# An antibody Fv against a fungal NAD(P)-binding protein

The starting design is an antibody Fv resting both variable domains, VH and VL, on helices and loops of an NAD(P)-binding protein from Leotiomycetes. All structures and outcomes here are computed, with binding predicted from a model's rating of the interface rather than measured.

Target: MASRKLILTISASLHLAGHPISSILSKQWSLAPPELSSRFENIGYQVDPTDPNTVSGLRKVIKERQWDGIIFGWCIRGHVEFTELFEKLVQVAFKELIKNRNGRVEGNEVKVMFCEGPGGLVKAVARNFPGGL

Starting design: VH: EVQLVESGGGLVQPGGSLRLSCAASGFTSDYYLMHWVRQAPGKGLEWVASIFTYLEGTSYADSVKGRFTISADTSKNTAYLQMNSLRAEDTAVYYCARVDLSGPKPNNYFEYWGQGTLVTVSS VL: DIQMTQSPSSLSASVGDRVTITCRASQSIIDFLAWYQQKPGKAPKLLIYSASYLESGVPSRFSGSRSGTDFTLTISSLQPEDFATYYCQQYLTVSTTFGQGTKVEIK

This is the structural model for those sequences.
């Protein structure tokens, strides 16, 4: 493929908002300027807080692709009820990113990002990847 | 100051229609859910419908699917419940609630309730 | 759907008594449980969120706890103003559900 940056967004939006993260991502990126949206592919990981395998599922998804960035969604970071789940998701993500840093060029590290809500998804990417525009 | 005000309740015959409104003020988030919850006389609380206003995505209780439609006008901070094909068992006080998904307490418990509006479905 | 089974449906107690109300979720809801108090003719009032966090302005005689899928609301010393119906609510999902309520009557 072209040199698009690959971004993973982690969210519990299906439970908390009634919509899969893929729908939120599709709408947000459809509103972005084309010169920005053409540089990124943003794929969602749908956290299921009732599934005991949701943390290991994230680990598998991170291992399957070479990610340029990871966004921890507002609906996980912002809920005190998810404190332990958030801790586990962060630990798994960081562990996998550290394992896979061999062969990466300095200054080309995976960006770990946060947003304050659905409207912050594109902005988080833009502020962490400014050089292309 | 946060405020929720329901309106549009009244007396209606079976098979009739009513439209409820919920005007919200004092909220700061653009990413929120509006809920309708009803309470039949002498009965408990029953969730009826929700809308995630950002995507206009709706959810309904099975008891009202196909008859009720929730909508919102975000420019007026107002949610609506269109109730069609009303039945006697729809008689209740209807409350609205709002949940901000990106505020300091992003959650679906109802910190703020309106006063309720009474819908009576009777011949 | 996640079902909330609340018990008892009603109880009578004297001022000063310790009162315990329980809800059981049909599946895990983590700490996504709220408790409400409702007095006749009024909207419900939030007492507790996240299973055990007391809402601002709620008296400290109210407390909440969780053991697995079992949740408890406790009033440590019942007061006359605590005559009301109490409801639990799971809010893990948008299609939220309430317990059937517990009516607390003062002897």
């Amino acid at each position: 493929m072209a040199s698009r940056k690959l971004i993973l967004t982690i969210s519990a939006s299906l439970h908390l908002a009634g919509h899969p993260i893929s729908s939120i991502l599709s709408k947000q990126w459809s509103l972005a300027p084309p010169e920005l949206s053409s540089r990124f592919e943003n794929i969602g990981y749908q956290v299921d807080p009732t599934d005991p395998n949701t943390v290991s599922g994230l680990r598998k998804v991170i291992k399957e692709r070479q990610w340029d960035g990871i966004i921890f969604g507002w609906c996980i970071r912002g809920h005190v009820e998810f404190t332990e789940l958030f801790e586990k998701l962060v630990q798994v993500a960081f562990k996998e990113l550290i394992k896979n840093r061999n062969g990466r060029v300095e200054g080309n590290e995976v960006k770990v990002m946060f947003c304050e809500g659905p409207g912050g998804l594109v902005k988080a990417v833009a502020r962490n990847f400014p050089g292309g525009l | 100051e946060v405020q929720l005000v329901e309106s549009g309740g009244g007396l209606v015959q079976p098979g009739g229609s009513l439209r409820l409104s919920c005007a919200a003020s004092g909220f700061t988030s653009d990413y929120y859910l509006m809920h309708w919850v009803r309470q039949a006389p002498g009965k408990g609380l029953e969730w009826v419908a929700s809308i995630f206003t950002y995507l206009e995505g709706t959810s309904y209780a099975d008891s009202v699917k196909g008859r009720f439609t929730i909508s919102a006008d975000t420019s007026k901070n107002t949610a609506y419940l269109q109730m069609n094909s009303l039945r006697a068992e729809d008689t209740a006080v209807y409350y609205c609630a709002r949940v901000d998904l990106s505020g300091p307490k992003p959650n679906n418990y109802f910190e703020y309730w309106g006063q309720g509006t009474l819908v009576t479905v009777s011949s | 759907d996640i079902q909330m089974t609340q018990s008892p449906s009603s109880l009578s107690a004297s001022v000063g008594d310790r009162v315990t109300i329980t809800c059981r979720a049909s599946q895990s809801i983590i700490d996504f449980l709220a408790w409400y108090q409702q007095k006749p003719g009024k909207a419900p009032k939030l007492l507790i969120y996240s299973a055990s966090y007391l809402e601002s302005g709620v008296p400290s005689r109210f407390s909440g706890s969780r053991s697995g899928t079992d949740f408890t609301l406790t009033i440590s010393s019942l007061q006359p103003e605590d005559f009301a119906t109490y409801y639990c609510q799971q809010y893990l999902t948008v299609s939220t559900t309430f317990g059937q309520g517990t009516k607390v009557e003062i002897k």

Numbering runs sequentially along each chain, and residues without a VH or VL label belong to the target. VH lies against Ala17, His19, Lys27, Gln28 and Pro118. VL covers His15, Pro49, Glu81 and Phe82, and both chains reach Leu16 and His79. Each round modifies the baseline, the best design so far.

## Around Leu16, Pro49 and Glu81

Round 1: What does VH N108I + VL I30S + VL L92H do?

Result: The predicted effect is strongly negative. In the baseline, VH Asn108 hydrogen-bonds to the Leu16 backbone, while VL Ile30 and VL Leu92 lie against Pro49. The variant cannot be placed reliably, but isoleucine's side chain cannot form that bond, and serine offers less nonpolar surface.

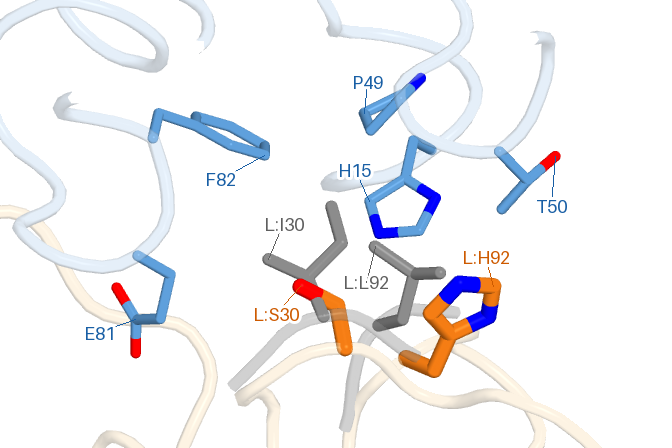
VL L92H and VL I30S near His15, Pro49 and Phe82, with old side chains gray, new ones orange and target residues blue. Each close-up shows one of several predicted models, with close polar atoms joined by dashes; the text goes by what most predictions agree on, which may be fewer bonds.

Round 2: How does VH T58Q + VH N107Q + VL F32K fare?

Result: It is far inferior by the score, with no dependable pose. VH Thr58 and VH Asn107 only graze the target, whereas VL Phe32 contacts Leu16, His79, Glu81 and Phe82. Exchanging that central ring for a charge is a plausible cause.

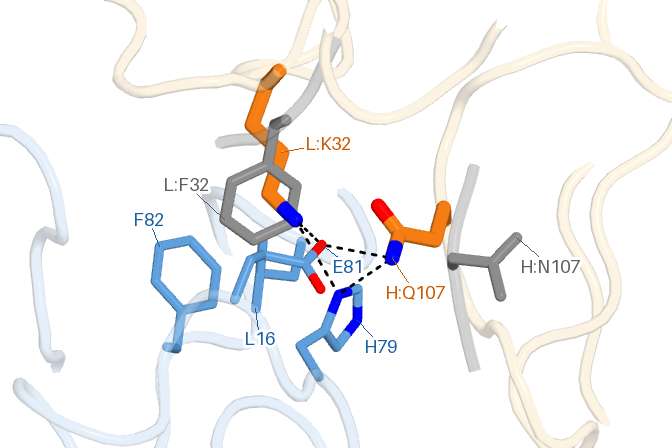
VL F32K and VH N107Q beside Leu16, His79, Glu81 and Phe82.

Round 3: What follows from VH P104G + VH N107T + VL Y91R?

Result: The calculation strongly disfavors it and leaves its placement uncertain. The VL Tyr91 hydrogen bond to Glu81 may be missed. VH Pro104 has no steady contact, though glycine there could loosen CDR-H3.

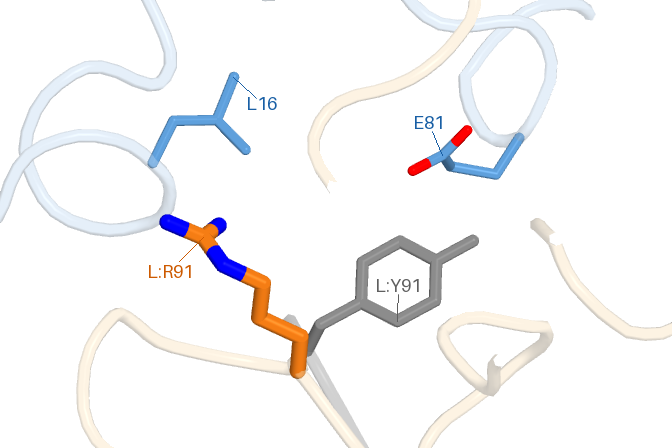
VL Y91R with Leu16 and Glu81.

Round 4: What about VH L101F + VL I30H + VL F32I?

Result: The predicted effect is large and negative. VH Leu101 normally meets Ala17, while VL Ile30 and VL Phe32 share Phe82. No clear pose emerges, so a poorer fit of shapes is only an inference.

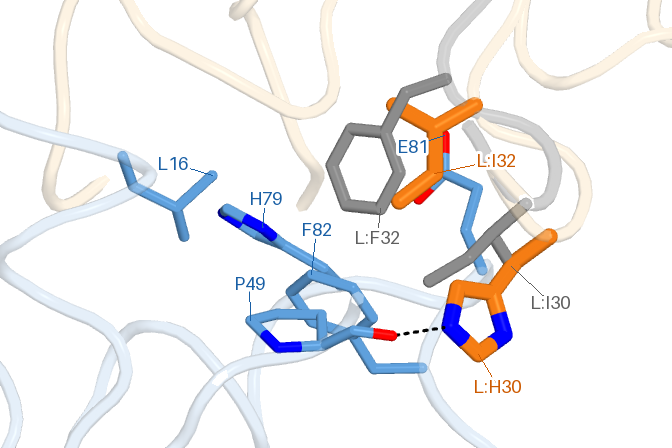
VL F32I and VL I30H near Leu16, Pro49 and Phe82.

Round 5: How does VL F32V + VL S50W + VL Y91W compare?

Result: By the score it is much inferior, and its position is unresolved. VL Ser50 and VL Tyr91 both hydrogen-bond to Glu81 in the baseline. Two tryptophans may crowd that site, while valine lacks the reach of VL Phe32.

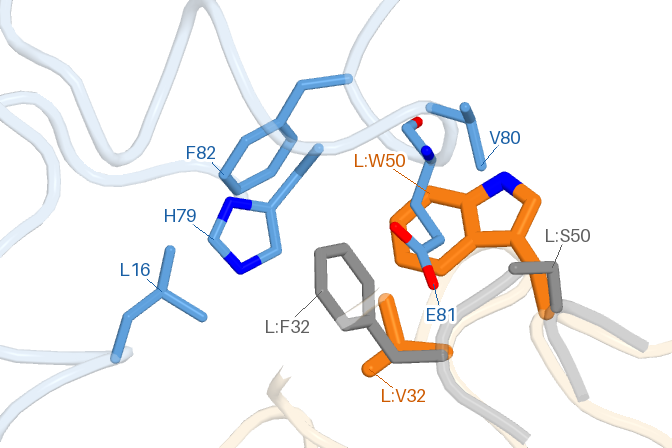
VL S50W and VL F32V, laid onto the baseline's pose, near Val80, Glu81 and Phe82.

Round 6: What happens with VH L55I + VL I30Y + VL S50R?

Result: The calculation favors it, and it becomes the baseline. VL Tyr30 keeps the contacts with Pro49 and Phe82, adds Leu85, and hydrogen-bonds to the Pro49 backbone. VL Arg50 gives up serine's bond to Glu81 but lies against Val80 and Glu81, where its positive charge may help.

VH Ile55 still touches His19 and Lys27. Nearby, the VH Gly57 and VH Thr58 backbones gain hydrogen bonds to His19, while VH Tyr54 loses its bonds to Lys27 and Gln28. No single substitution can take the credit.

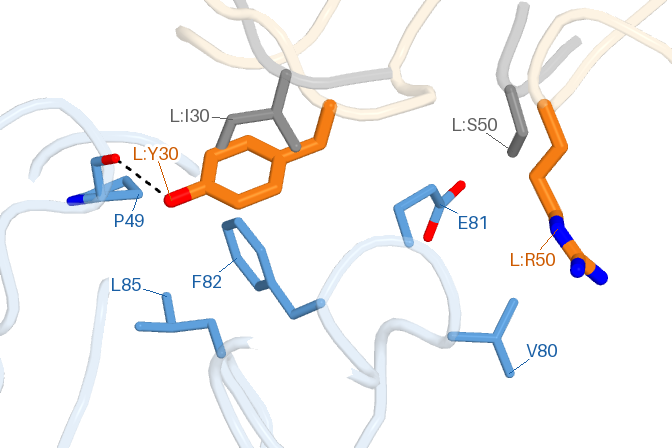
VL I30Y and VL S50R with Pro49, Val80, Glu81, Phe82 and Leu85.

## From Pro118 across to Lys27 and Phe82

Round 7: What does VH Y31M do?

Result: The predicted effect is about neutral, and VH Tyr31 stays. Tyrosine covers Pro118 and Gly119; methionine reaches only Pro118, which may be enough.

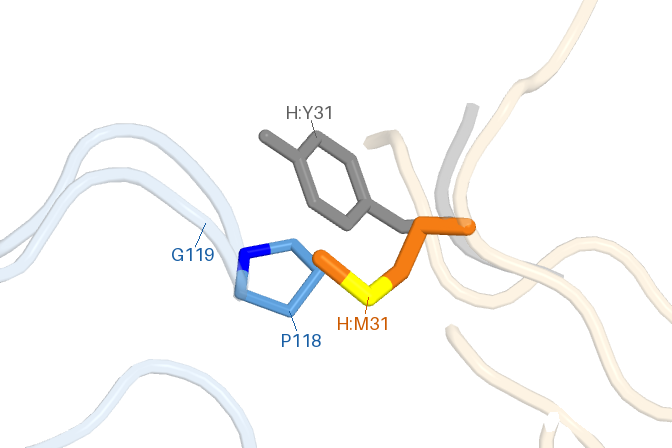
VH Y31M beside Pro118 and Gly119.

Round 8: How does VH T58N + VL R50L + VL L92F fare?

Result: It is heavily disfavored by the calculation, without a trustworthy pose. Losing VL Arg50 removes a charge beside Glu81, and enlarging VL Leu92 could crowd its partner Phe82. VH Thr58 bonds to His19 through its backbone, so its side chain's role is unclear.

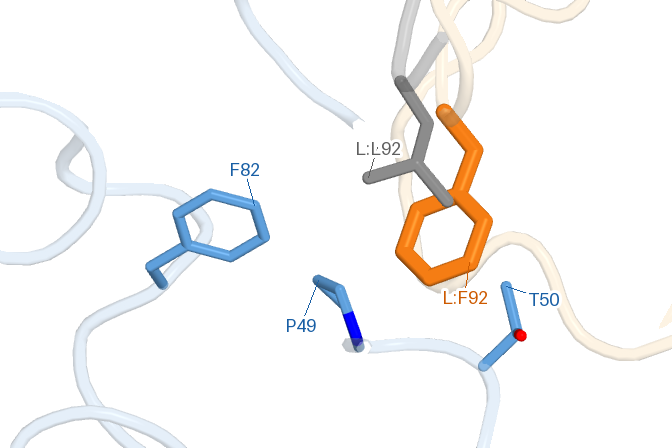
VL L92F near Pro49, Thr50 and Phe82.

Round 9: What comes of VH Y54H + VH N107D + VL V94D?

Result: The predicted effect is sharply negative, and the new contacts are unknown. VH Tyr54 lies along Lys27 and Gln28, VH Asn107 now hydrogen-bonds to His79, and VL Val94 pairs backbones with His15. Aspartate may be costly where that valine nestles against Ala17 and Gly18.

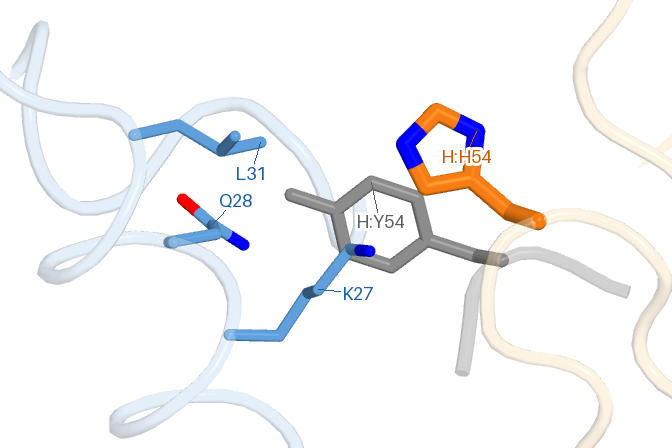
VH Y54H, laid onto the baseline's pose, near Lys27, Gln28 and Leu31.

Round 10: What about VH F52I + VL Y30F + VL D31K?

Result: This variant is far inferior by the score and has no reliable placement. Phenylalanine lacks the hydroxyl that VL Tyr30 can offer the Pro49 backbone, and VH Phe52 no longer supplies a ring against Ala17 and Ile24. Any attraction between VL Lys31 and Glu81 apparently fails to compensate.

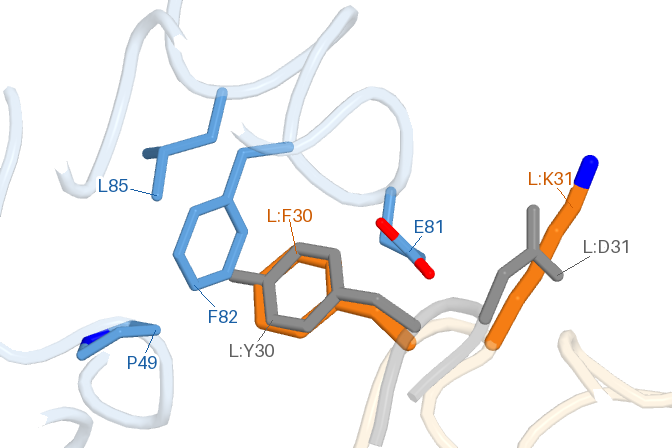
VL Y30F and VL D31K with Pro49, Glu81, Phe82 and Leu85.

Round 11: How does VH Y54W + VH G57S + VL L92Y compare?

Result: The calculation disfavors it by a wide margin. Each substitution enlarges a contact residue: VH Tyr54 at Lys27, VH Gly57 at His19 and VL Leu92 at Phe82. Crowding is plausible, but the pose is too uncertain to show it.

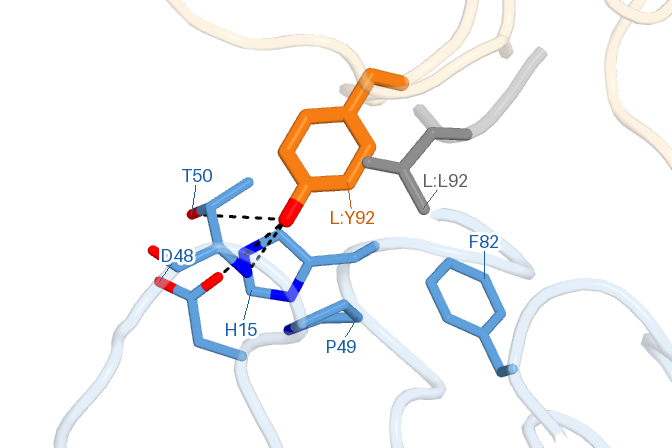
VL L92Y near His15, Pro49 and Phe82.

## Around Trp74, Leu16 and His19

Round 12: What happens with VH G103P?

Result: It is superior by the score and is carried forward. Glycine only brushes Trp74 and Glu116, whereas proline rests against Trp74 and Gly117, probably adding nonpolar contact while stiffening CDR-H3. VH Leu33 and VH Leu101 gain contact with Ala17, and VH Asn108 takes over the His79 hydrogen bond from VH Asn107.

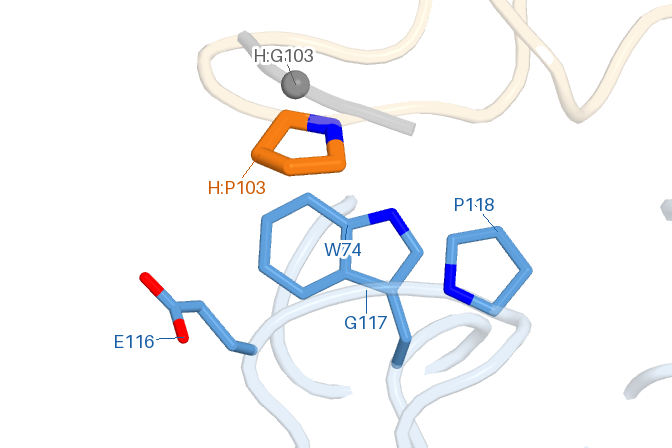
VH G103P beside Trp74, Glu116, Gly117 and Pro118.

Round 13: What does VL Y91R do alone?

Result: Its predicted effect is strongly negative. Tyrosine only skims Leu16 and Glu81 in this baseline, and arginine gains a hydrogen bond to the Leu16 backbone. However, VH Pro103 loses Gly117, VH Pro106 loses its packing against His79, and VL Thr93 loses His15. With bonds also gained elsewhere, contacts do not readily explain so large a drop.

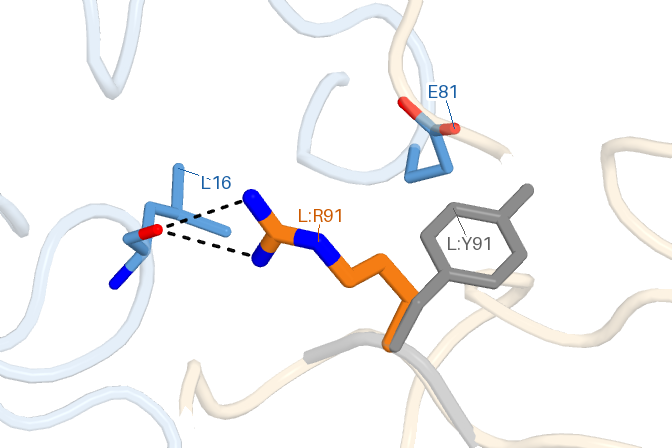
VL Y91R near Leu16 and Glu81.

Round 14: How does VH I55G + VH T58S + VL Y91F fare?

Result: By the score it is greatly inferior, with no settled pose. Glycine removes the VH Ile55 side chain from His19 and Lys27, and phenylalanine removes a hydroxyl near Glu81. Either could matter, as could the change at VH Thr58.

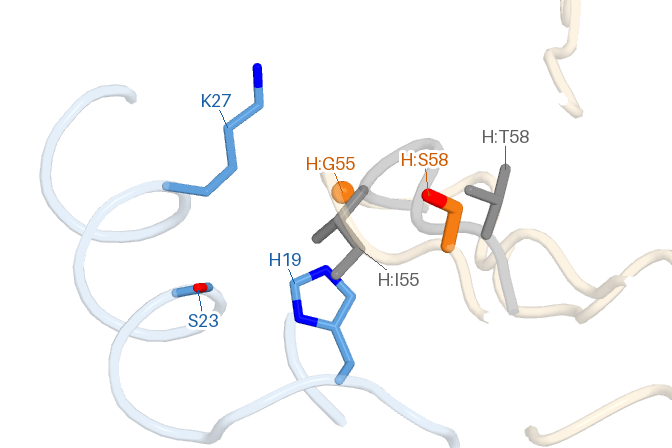
VH I55G and VH T58S with His19, Ser23 and Lys27.

Round 15: What follows from VH E56D + VH L101I + VL D31S?

Result: The predicted effect is positive, and all three are kept. VH Ile101 retains the backbone hydrogen bond to Trp74 but leans on Pro118 instead of Ala17. VL Ser31 still touches Glu81, perhaps relieving repulsion between two acids. Neither VH Glu56 nor VH Asp56 makes lasting contact, while VH Tyr54 regains its backbone bond to Lys27. Individual contributions remain unresolved.

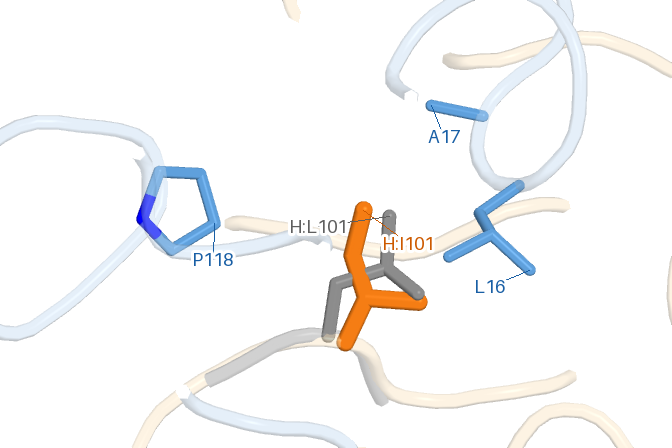
VH L101I near Leu16, Ala17 and Pro118.

## The whole interface

The best design carries VH L55I + E56D + L101I + G103P and VL I30Y + D31S + S50R. It is far superior to the start by the score, with a confidently modelled interface.

Final design: VH: EVQLVESGGGLVQPGGSLRLSCAASGFTSDYYLMHWVRQAPGKGLEWVASIFTYIDGTSYADSVKGRFTISADTSKNTAYLQMNSLRAEDTAVYYCARVDISPPKPNNYFEYWGQGTLVTVSS VL: DIQMTQSPSSLSASVGDRVTITCRASQSIYSFLAWYQQKPGKAPKLLIYRASYLESGVPSRFSGSRSGTDFTLTISSLQPEDFATYYCQQYLTVSTTFGQGTKVEIK

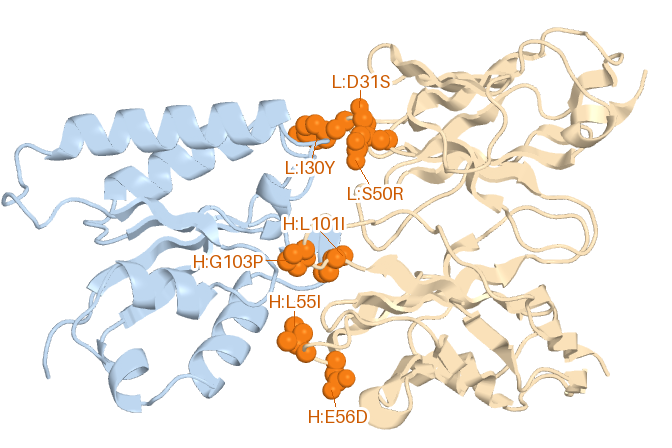
The final complex, with the target pale blue, the binder pale orange and side chains that differ from the start as orange spheres.

The predictions favor aromatic rings around Phe82: VL Phe32, and VL Tyr30 with its bond to Pro49. Around Glu81 they favor neutral VL Ser31, positive VL Arg50 and hydrogen-bonding VL Tyr91. Compact nonpolar side chains appear to suit Trp74 (VH Pro103), Pro118 (VH Ile101), His19 (VH Ile55) and Ala17 (VL Val94), with polar VH Asn108 bridging Leu16 and His79.

Only the preferences for VH Pro103 and against VL Arg91 rest on single substitutions. More tentatively, the predictions argue against removing the VL Phe32 or VH Phe52 ring, enlarging VL Leu92, or replacing VL Val94 with an acid.